A binder of the UPF0179 protein DRN88_05230, from a Candidatus Hydrothermarchaeota archaeon, faces a chemically mixed site. Formed largely of loops, it places hydrophobic side chains among charged groups and exposed backbone, so covering the former risks stripping water from the latter. All structures and binding effects described here are computed, not measured.

The target sequence is: MKRLITLVDSKKAREGYEFIHYGISKKCQNCELYQVCIENLEKGRRYKIIGIRDYEHDCKIYGKVKVVEVEEAEIPTAIEKRKAFLGSKLHFSPLKCNDIFCENYNLCNPEGLKEGDICEIVDVGKKLRCKKGKNIVMVKLKRVKAKT

The starting binder, a 73-residue minibinder, is: NEAEYAELVAEIRYFIEILRYFERTGDYDREEYRSLLRRARRAYRRLREYPTDEARELIEELKEAFERVMAQQ

From the binder's second helix, Glu31 meets target Tyr22, Arg34 pairs with target Glu111, and Leu37, Arg41 and Tyr44 line the target segment from Ile100 to Tyr105. From the third, Ile59, Leu62 and Lys63 surround target Phe101, while Phe66 and Met70 cover target Ile100. Each design mutates the parent sequence, the best binder up to that point.

The first design combines R30Q and E31R. Arg30 has no steady contact, whereas Glu31 rests on target Tyr22. With both mutations, binding would probably improve, and they are carried forward. Arg31 keeps the contact and Gln30 grazes the same ring. Arginine's flat guanidinium may suit an aromatic neighbour better than a carboxylate does, although neither mutation is tested alone.

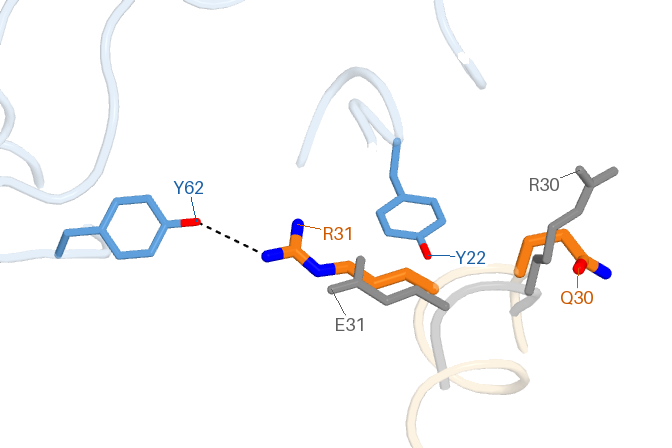
E31R and R30Q near target Tyr22 and Tyr62, with old side chains gray, new ones orange and target residues blue. The close-ups each come from a single predicted structure, whose polar contacts are dashed; the text goes by what most predictions agree on, which may be fewer bonds.

I18V and K63N alter Ile18, which lies off the interface, and Lys63, which leans on target Phe101. This form is predicted to perform worse than the parent sequence, which stays. Asn63 still meets Phe101 and Val18 makes no steady contact, so the contacts leave the loss unexplained.

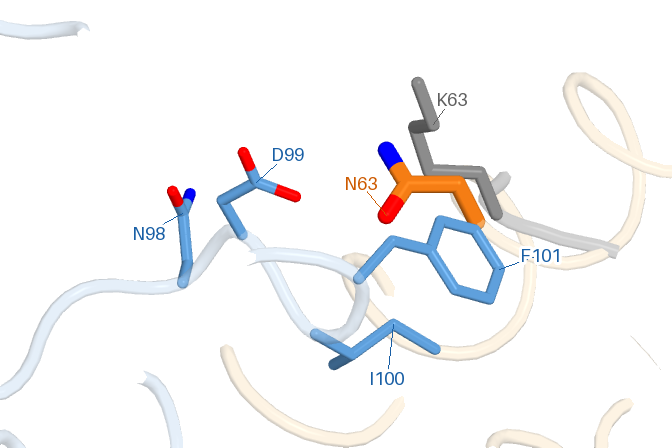
K63N beside target Asn98, Asp99, Ile100 and Phe101.

K63N is next paired with E67N, replacing the lysine on target Phe101 and a glutamate with no steady partner. Predicted binding is stronger, and both mutations are adopted. Asn63 hydrogen-bonds to the backbone of target Asn98 and Ile100 while touching Ile100 and Phe101, and Asn67 bonds to the Asn98 backbone. Binder Gln30 settles onto target Tyr22, and binder Met70 leaves Ile100. Short amides plausibly satisfy the loop's exposed peptide groups, though the previous design shows that K63N does not guarantee a gain.

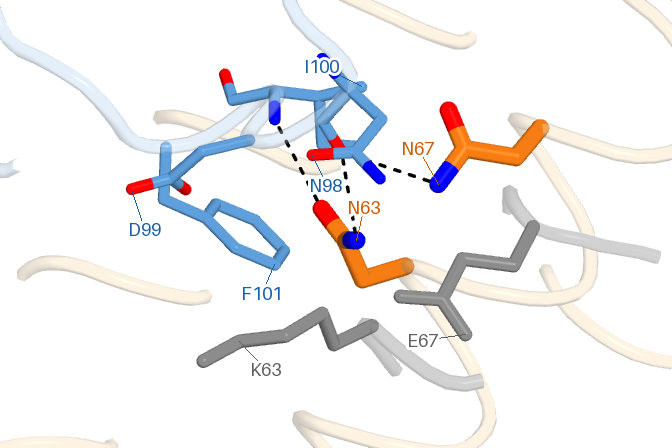
K63N and E67N along target Asn98 to Phe101.

R41L replaces an arginine that hydrogen-bonds to the backbone of target Ile100 and Cys102. Of the two sequences, the parent is by far the better predicted binder. The variant yields no reliable complex, perhaps because leucine offers those backbone groups no polar partner.

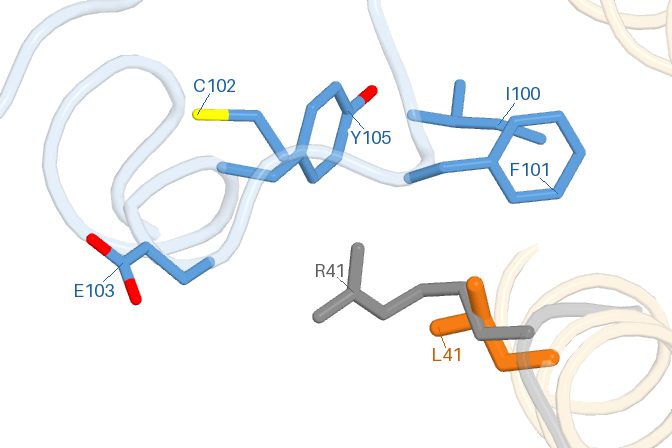
R41L near target Ile100, Phe101, Cys102 and Tyr105.

Y44I removes a ring that lies against target Phe101. Binding would probably suffer, and Tyr44 stays. Ile44 still reaches Phe101, but a branched aliphatic group presumably covers it less well.

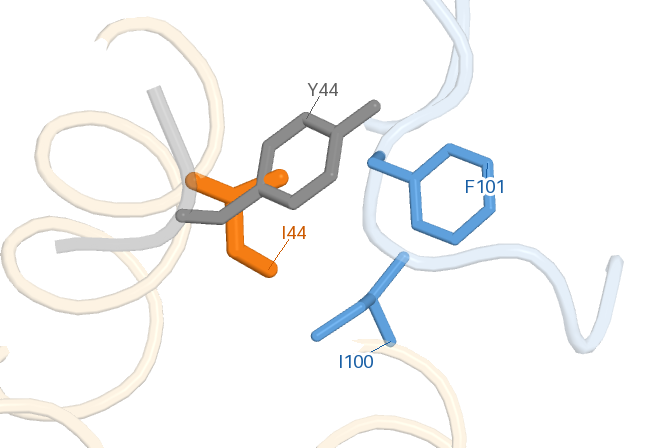
Y44I beside target Ile100 and Phe101.

R41K and I59V change the arginine bonded to the target backbone and an isoleucine on target Phe101. The pair is computed to perform worse and is dropped. Lys41 and Val59 both touch Phe101, and binder Arg34 gains a hydrogen bond to target Tyr22, but the backbone bonds from position 41 vanish, as does the contact of binder Leu37 with target Ile100. Positive charge alone apparently cannot preserve those bonds.

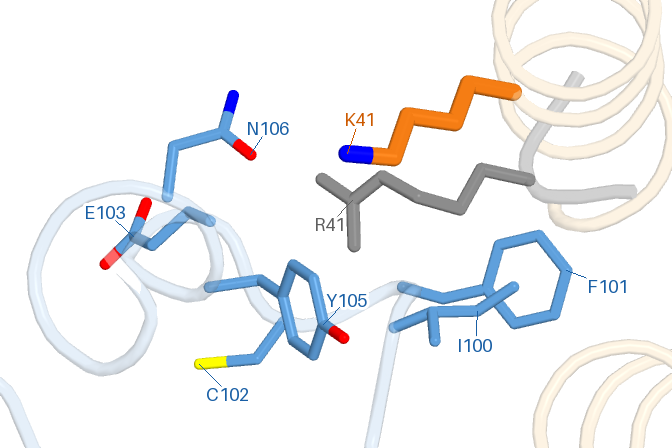
R41K near target Ile100, Phe101, Cys102 and Tyr105.

Q30H and N67R replace the glutamine on target Tyr22 and the asparagine bonded to target Asn98. Predicted binding is far weaker, and the parent sequence stands. No dependable pose emerges. Arginine may be too long for the close approach to the loop, but the histidine could also be responsible.

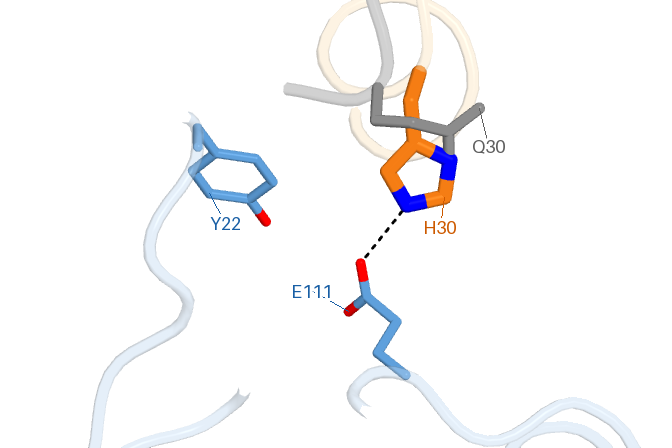
Q30H near target Tyr22 and Glu111.

R34Y, R41V and Y44V come together. Arg34 touches target Tyr22 and forms a salt bridge with Glu111, Arg41 holds the target backbone, and Tyr44 covers target Phe101. The predictions favor the parent sequence by a wide margin. The variant cannot be placed with confidence, and its loss cannot be apportioned, though Val41 shares leucine's inability to bond through its side chain.

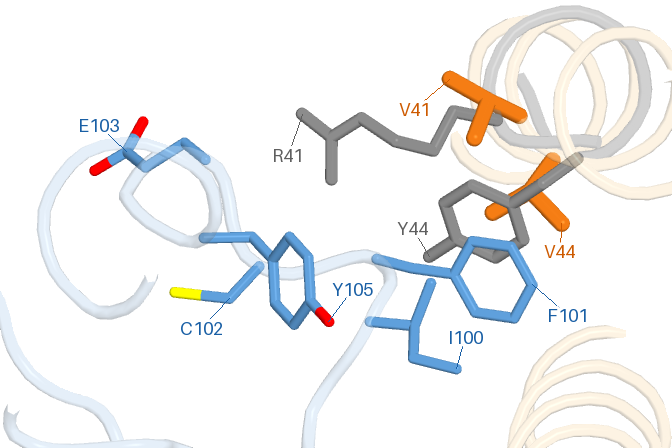
R41V and Y44V near target Ile100, Phe101, Cys102 and Tyr105.

N63L and N67H replace both asparagines bonded to the target backbone around Asn98. Binding would probably be about unchanged, so the parent sequence is retained. Leu63 lies against target Ile100 and Phe101, His67 keeps the bond to Asn98, and binder Met70 now touches Asn98 and Ile100. Added packing may compensate for the hydrogen bonds lost at position 63.

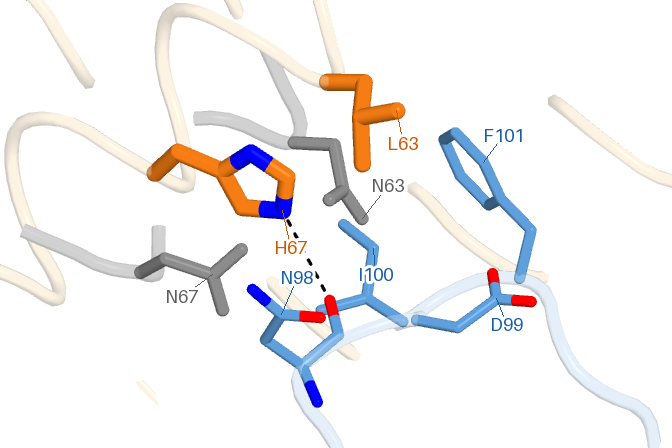
N63L and N67H along target Asn98 to Phe101.

E32D, R34M and I59M alter a glutamate without steady contacts, the arginine on target Tyr22 and Glu111, and the isoleucine on target Phe101. This form is expected to perform worse and is set aside. None of the new residues holds a steady contact, so the likely cost is lost coverage of both patches.

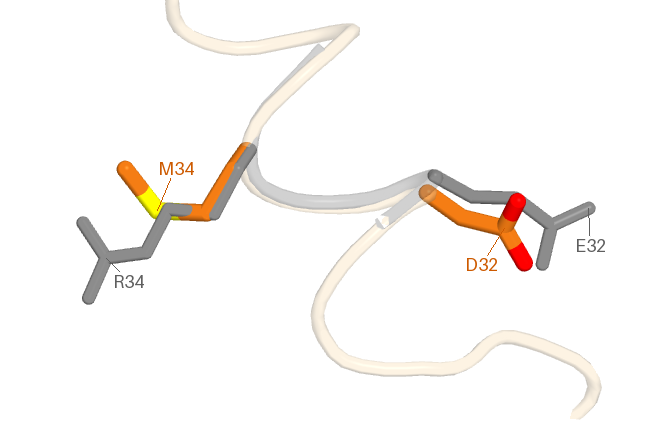
R34M and E32D, with the old binder laid onto the new pose and no target residue close enough to draw.

E32Q and N67H change the same unengaged glutamate and the asparagine bonded to target Asn98. Predicted binding is much weaker, and neither is kept. There is no credible pose to explain why. His67 is tolerated alongside Leu63, so either its effect depends on its neighbours or Gln32 acts indirectly.

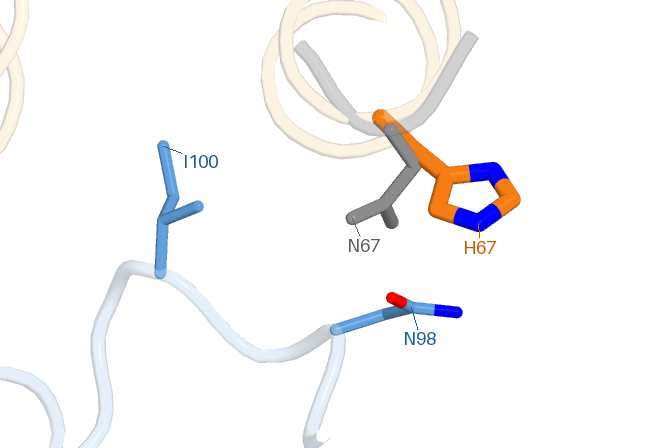
N67H near target Asn98 and Ile100.

F66R replaces the phenylalanine covering target Ile100. The parent sequence is by far the better predicted binder and remains. The variant finds no convincing pose, plausibly because it exchanges a hydrophobic contact for a charge that is costly to bury.

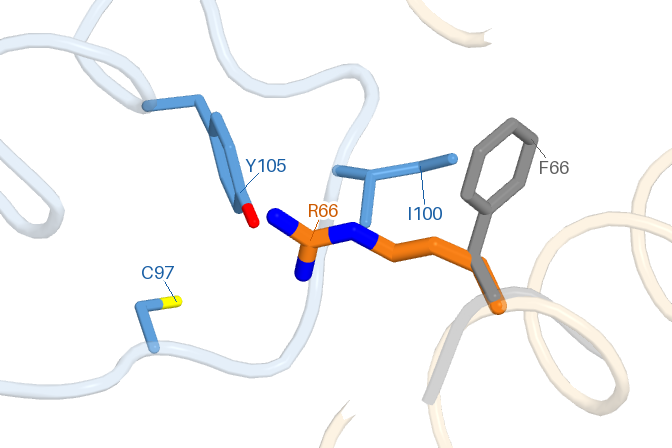
F66R near target Cys97, Ile100 and Tyr105, with the variant laid onto the earlier design's pose.

I59F and N63G change two neighbours of target Phe101, the latter also bonded to the loop backbone. Binding would probably be compromised, and the pair is discarded. Phe59 still touches Phe101, but Gly63 makes no steady contact, and binder Asn67 loses its bond to target Asn98. Removing the side chain at 63 may loosen this whole edge.

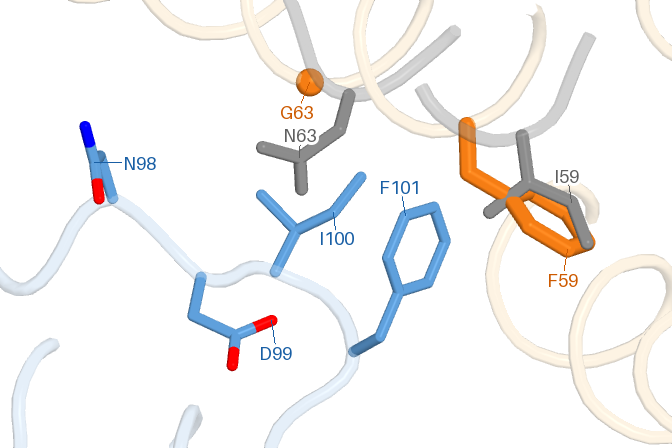
N63G and I59F beside target Asn98 to Phe101.

L37F, R41H and L62F replace the leucine on target Ile100, the backbone-bonded arginine and the leucine on target Phe101. This form is modelled as performing far worse than the parent sequence, which is kept. No trustworthy complex results. The added rings may crowd the loop, and histidine may miss its backbone.

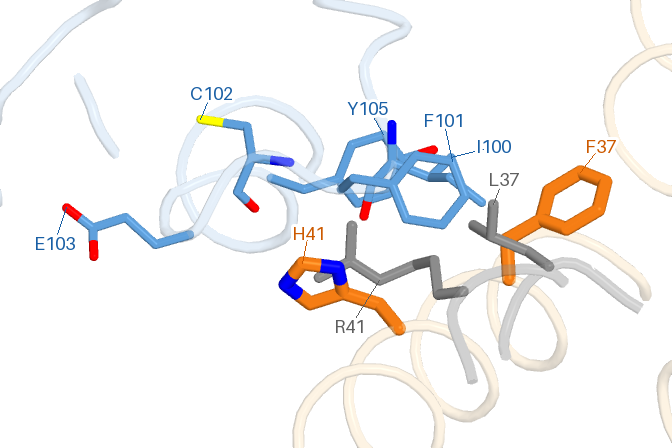
R41H and L37F near target Ile100, Phe101, Cys102 and Tyr105.

Y44L again replaces the tyrosine on target Phe101. Predicted binding is weaker, so Tyr44 remains. Leu44 keeps the contact, while binder Arg48 comes near the like-charged target Lys131. Repulsion may contribute, but the similar result with isoleucine points to the missing tyrosine ring.

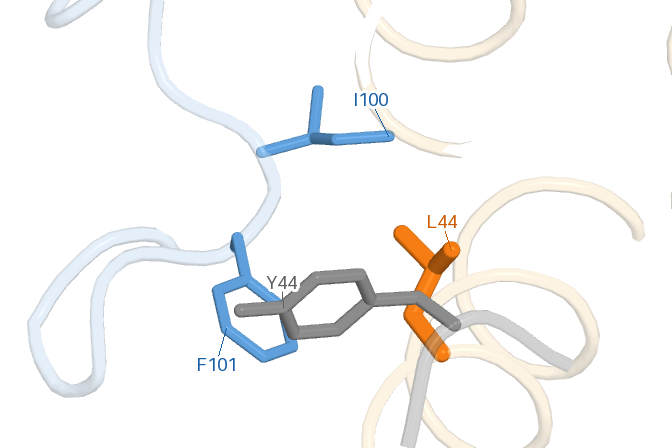
Y44L beside target Ile100 and Phe101.

R34E and N63F replace the arginine paired with target Glu111 and the asparagine bonded to target Asn98 and Ile100. The parent sequence is predicted to bind far better and stays. The variant has no reliable pose. Glu34 would face a like charge, and Phe63 may be too bulky where leucine fits.

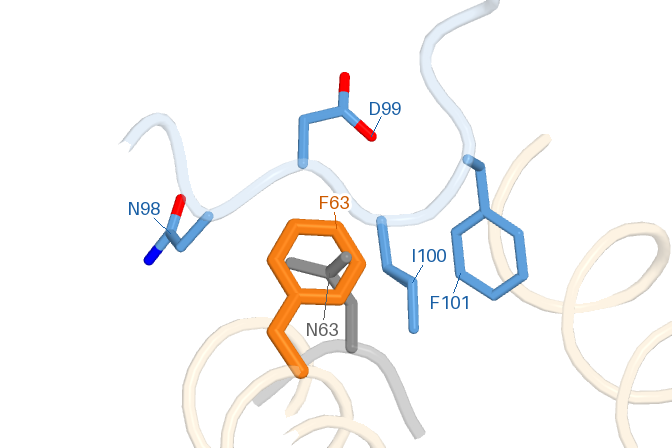
N63F beside target Asn98 to Phe101.

R41Q returns to the arginine bonded to the backbone of target Ile100 and Cys102. Binding would probably improve, and the mutation is carried forward. Gln41 retains only the bond to Ile100. A neutral amide may supply that bond at a lower desolvation cost than arginine, whereas lysine loses it and leucine and valine cannot form it.

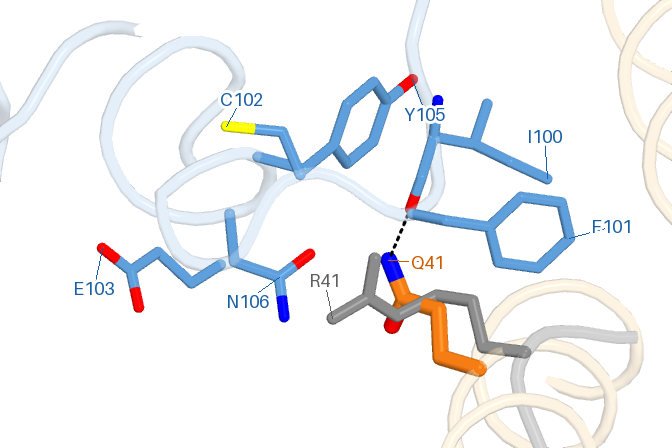
R41Q near target Ile100, Phe101, Cys102 and Tyr105.

A40G and Y44W change an alanine that grazes target Phe101 and the tyrosine resting on it. This form is predicted to perform far worse and is dropped. Both contacts persist and do not account for the loss. Glycine may destabilize the helix, or tryptophan may fit poorly.

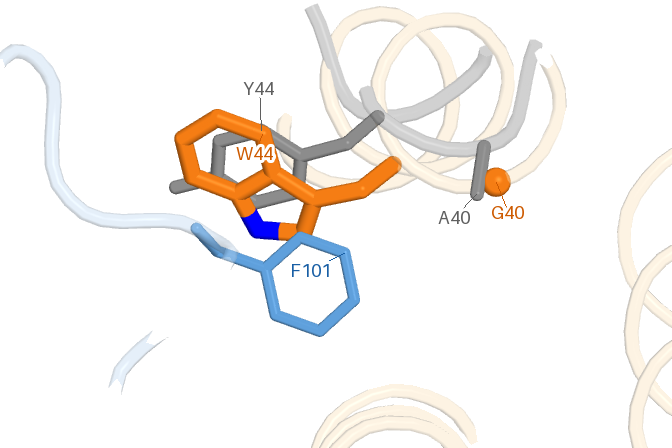
Y44W and A40G beside target Phe101.

E7R, F15M and R34Q alter two first-helix residues without steady target contacts and the arginine that touches target Tyr22 and pairs with Glu111. Predicted binding is stronger, and all three are adopted. Gln34 touches both target residues without a salt bridge, binder Leu37 regains contact with target Tyr105, and Arg7 and Met15 remain off the interface. The salt bridge thus seems dispensable, although no single mutation can claim the gain.

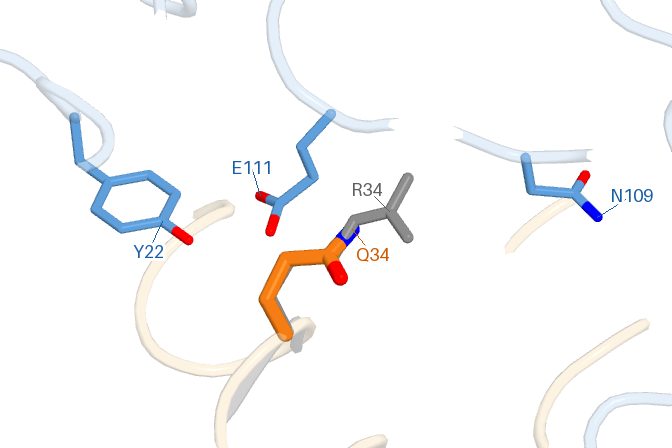
R34Q near target Tyr22, Asn109 and Glu111.

The best design overall carries E7R, F15M, R30Q, E31R, R34Q, R41Q, K63N and E67N. It is predicted to bind far better than the starting binder, through a confidently modelled interface.

Its sequence is: NEAEYARLVAEIRYMIEILRYFERTGDYDQREYQSLLRRAQRAYRRLREYPTDEARELIEELNEAFNRVMAQQ

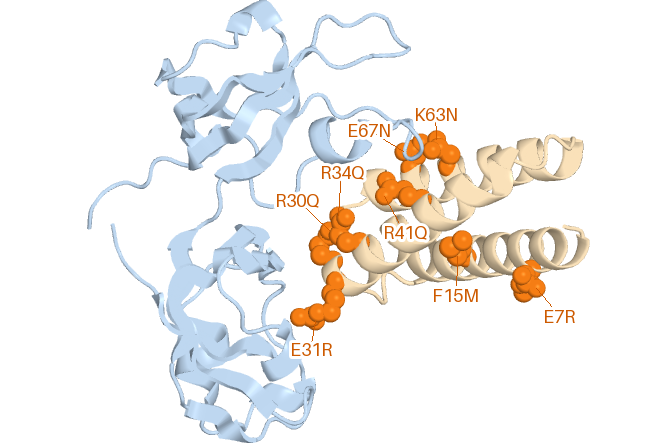
The final complex, with the target pale blue, the binder pale orange and side chains that differ from the start as orange spheres.

The predictions favor a hydrophobic enclosure for target Ile100 and Phe101, with binder Leu37 and Phe66 on the former and Tyr44, Ile59 and Leu62 on the latter. Tyrosine is preferred to isoleucine or leucine at 44, and arginine is strongly disfavored at 66. Designs that add larger rings around this core fare poorly, though always with other mutations present.

Along the target backbone from Asn98 to Ile100, the predictions favor neutral amides, with glutamine at binder position 41 and asparagines at 63 and 67. Position 41 has the clearest evidence and appears to need a side chain that reaches and bonds to the backbone, while Leu63 with His67 is a comparable alternative to the asparagine pair. Around target Tyr22 and Glu111, the favored binder residues are Gln30, Arg31 and Gln34, polar side chains long enough to pack there. The modelled outcomes argue against aliphatic residues at 41 and, less certainly because these appear only in combinations, against glutamate at 34, glycine at 40 or 63, and phenylalanine at 63.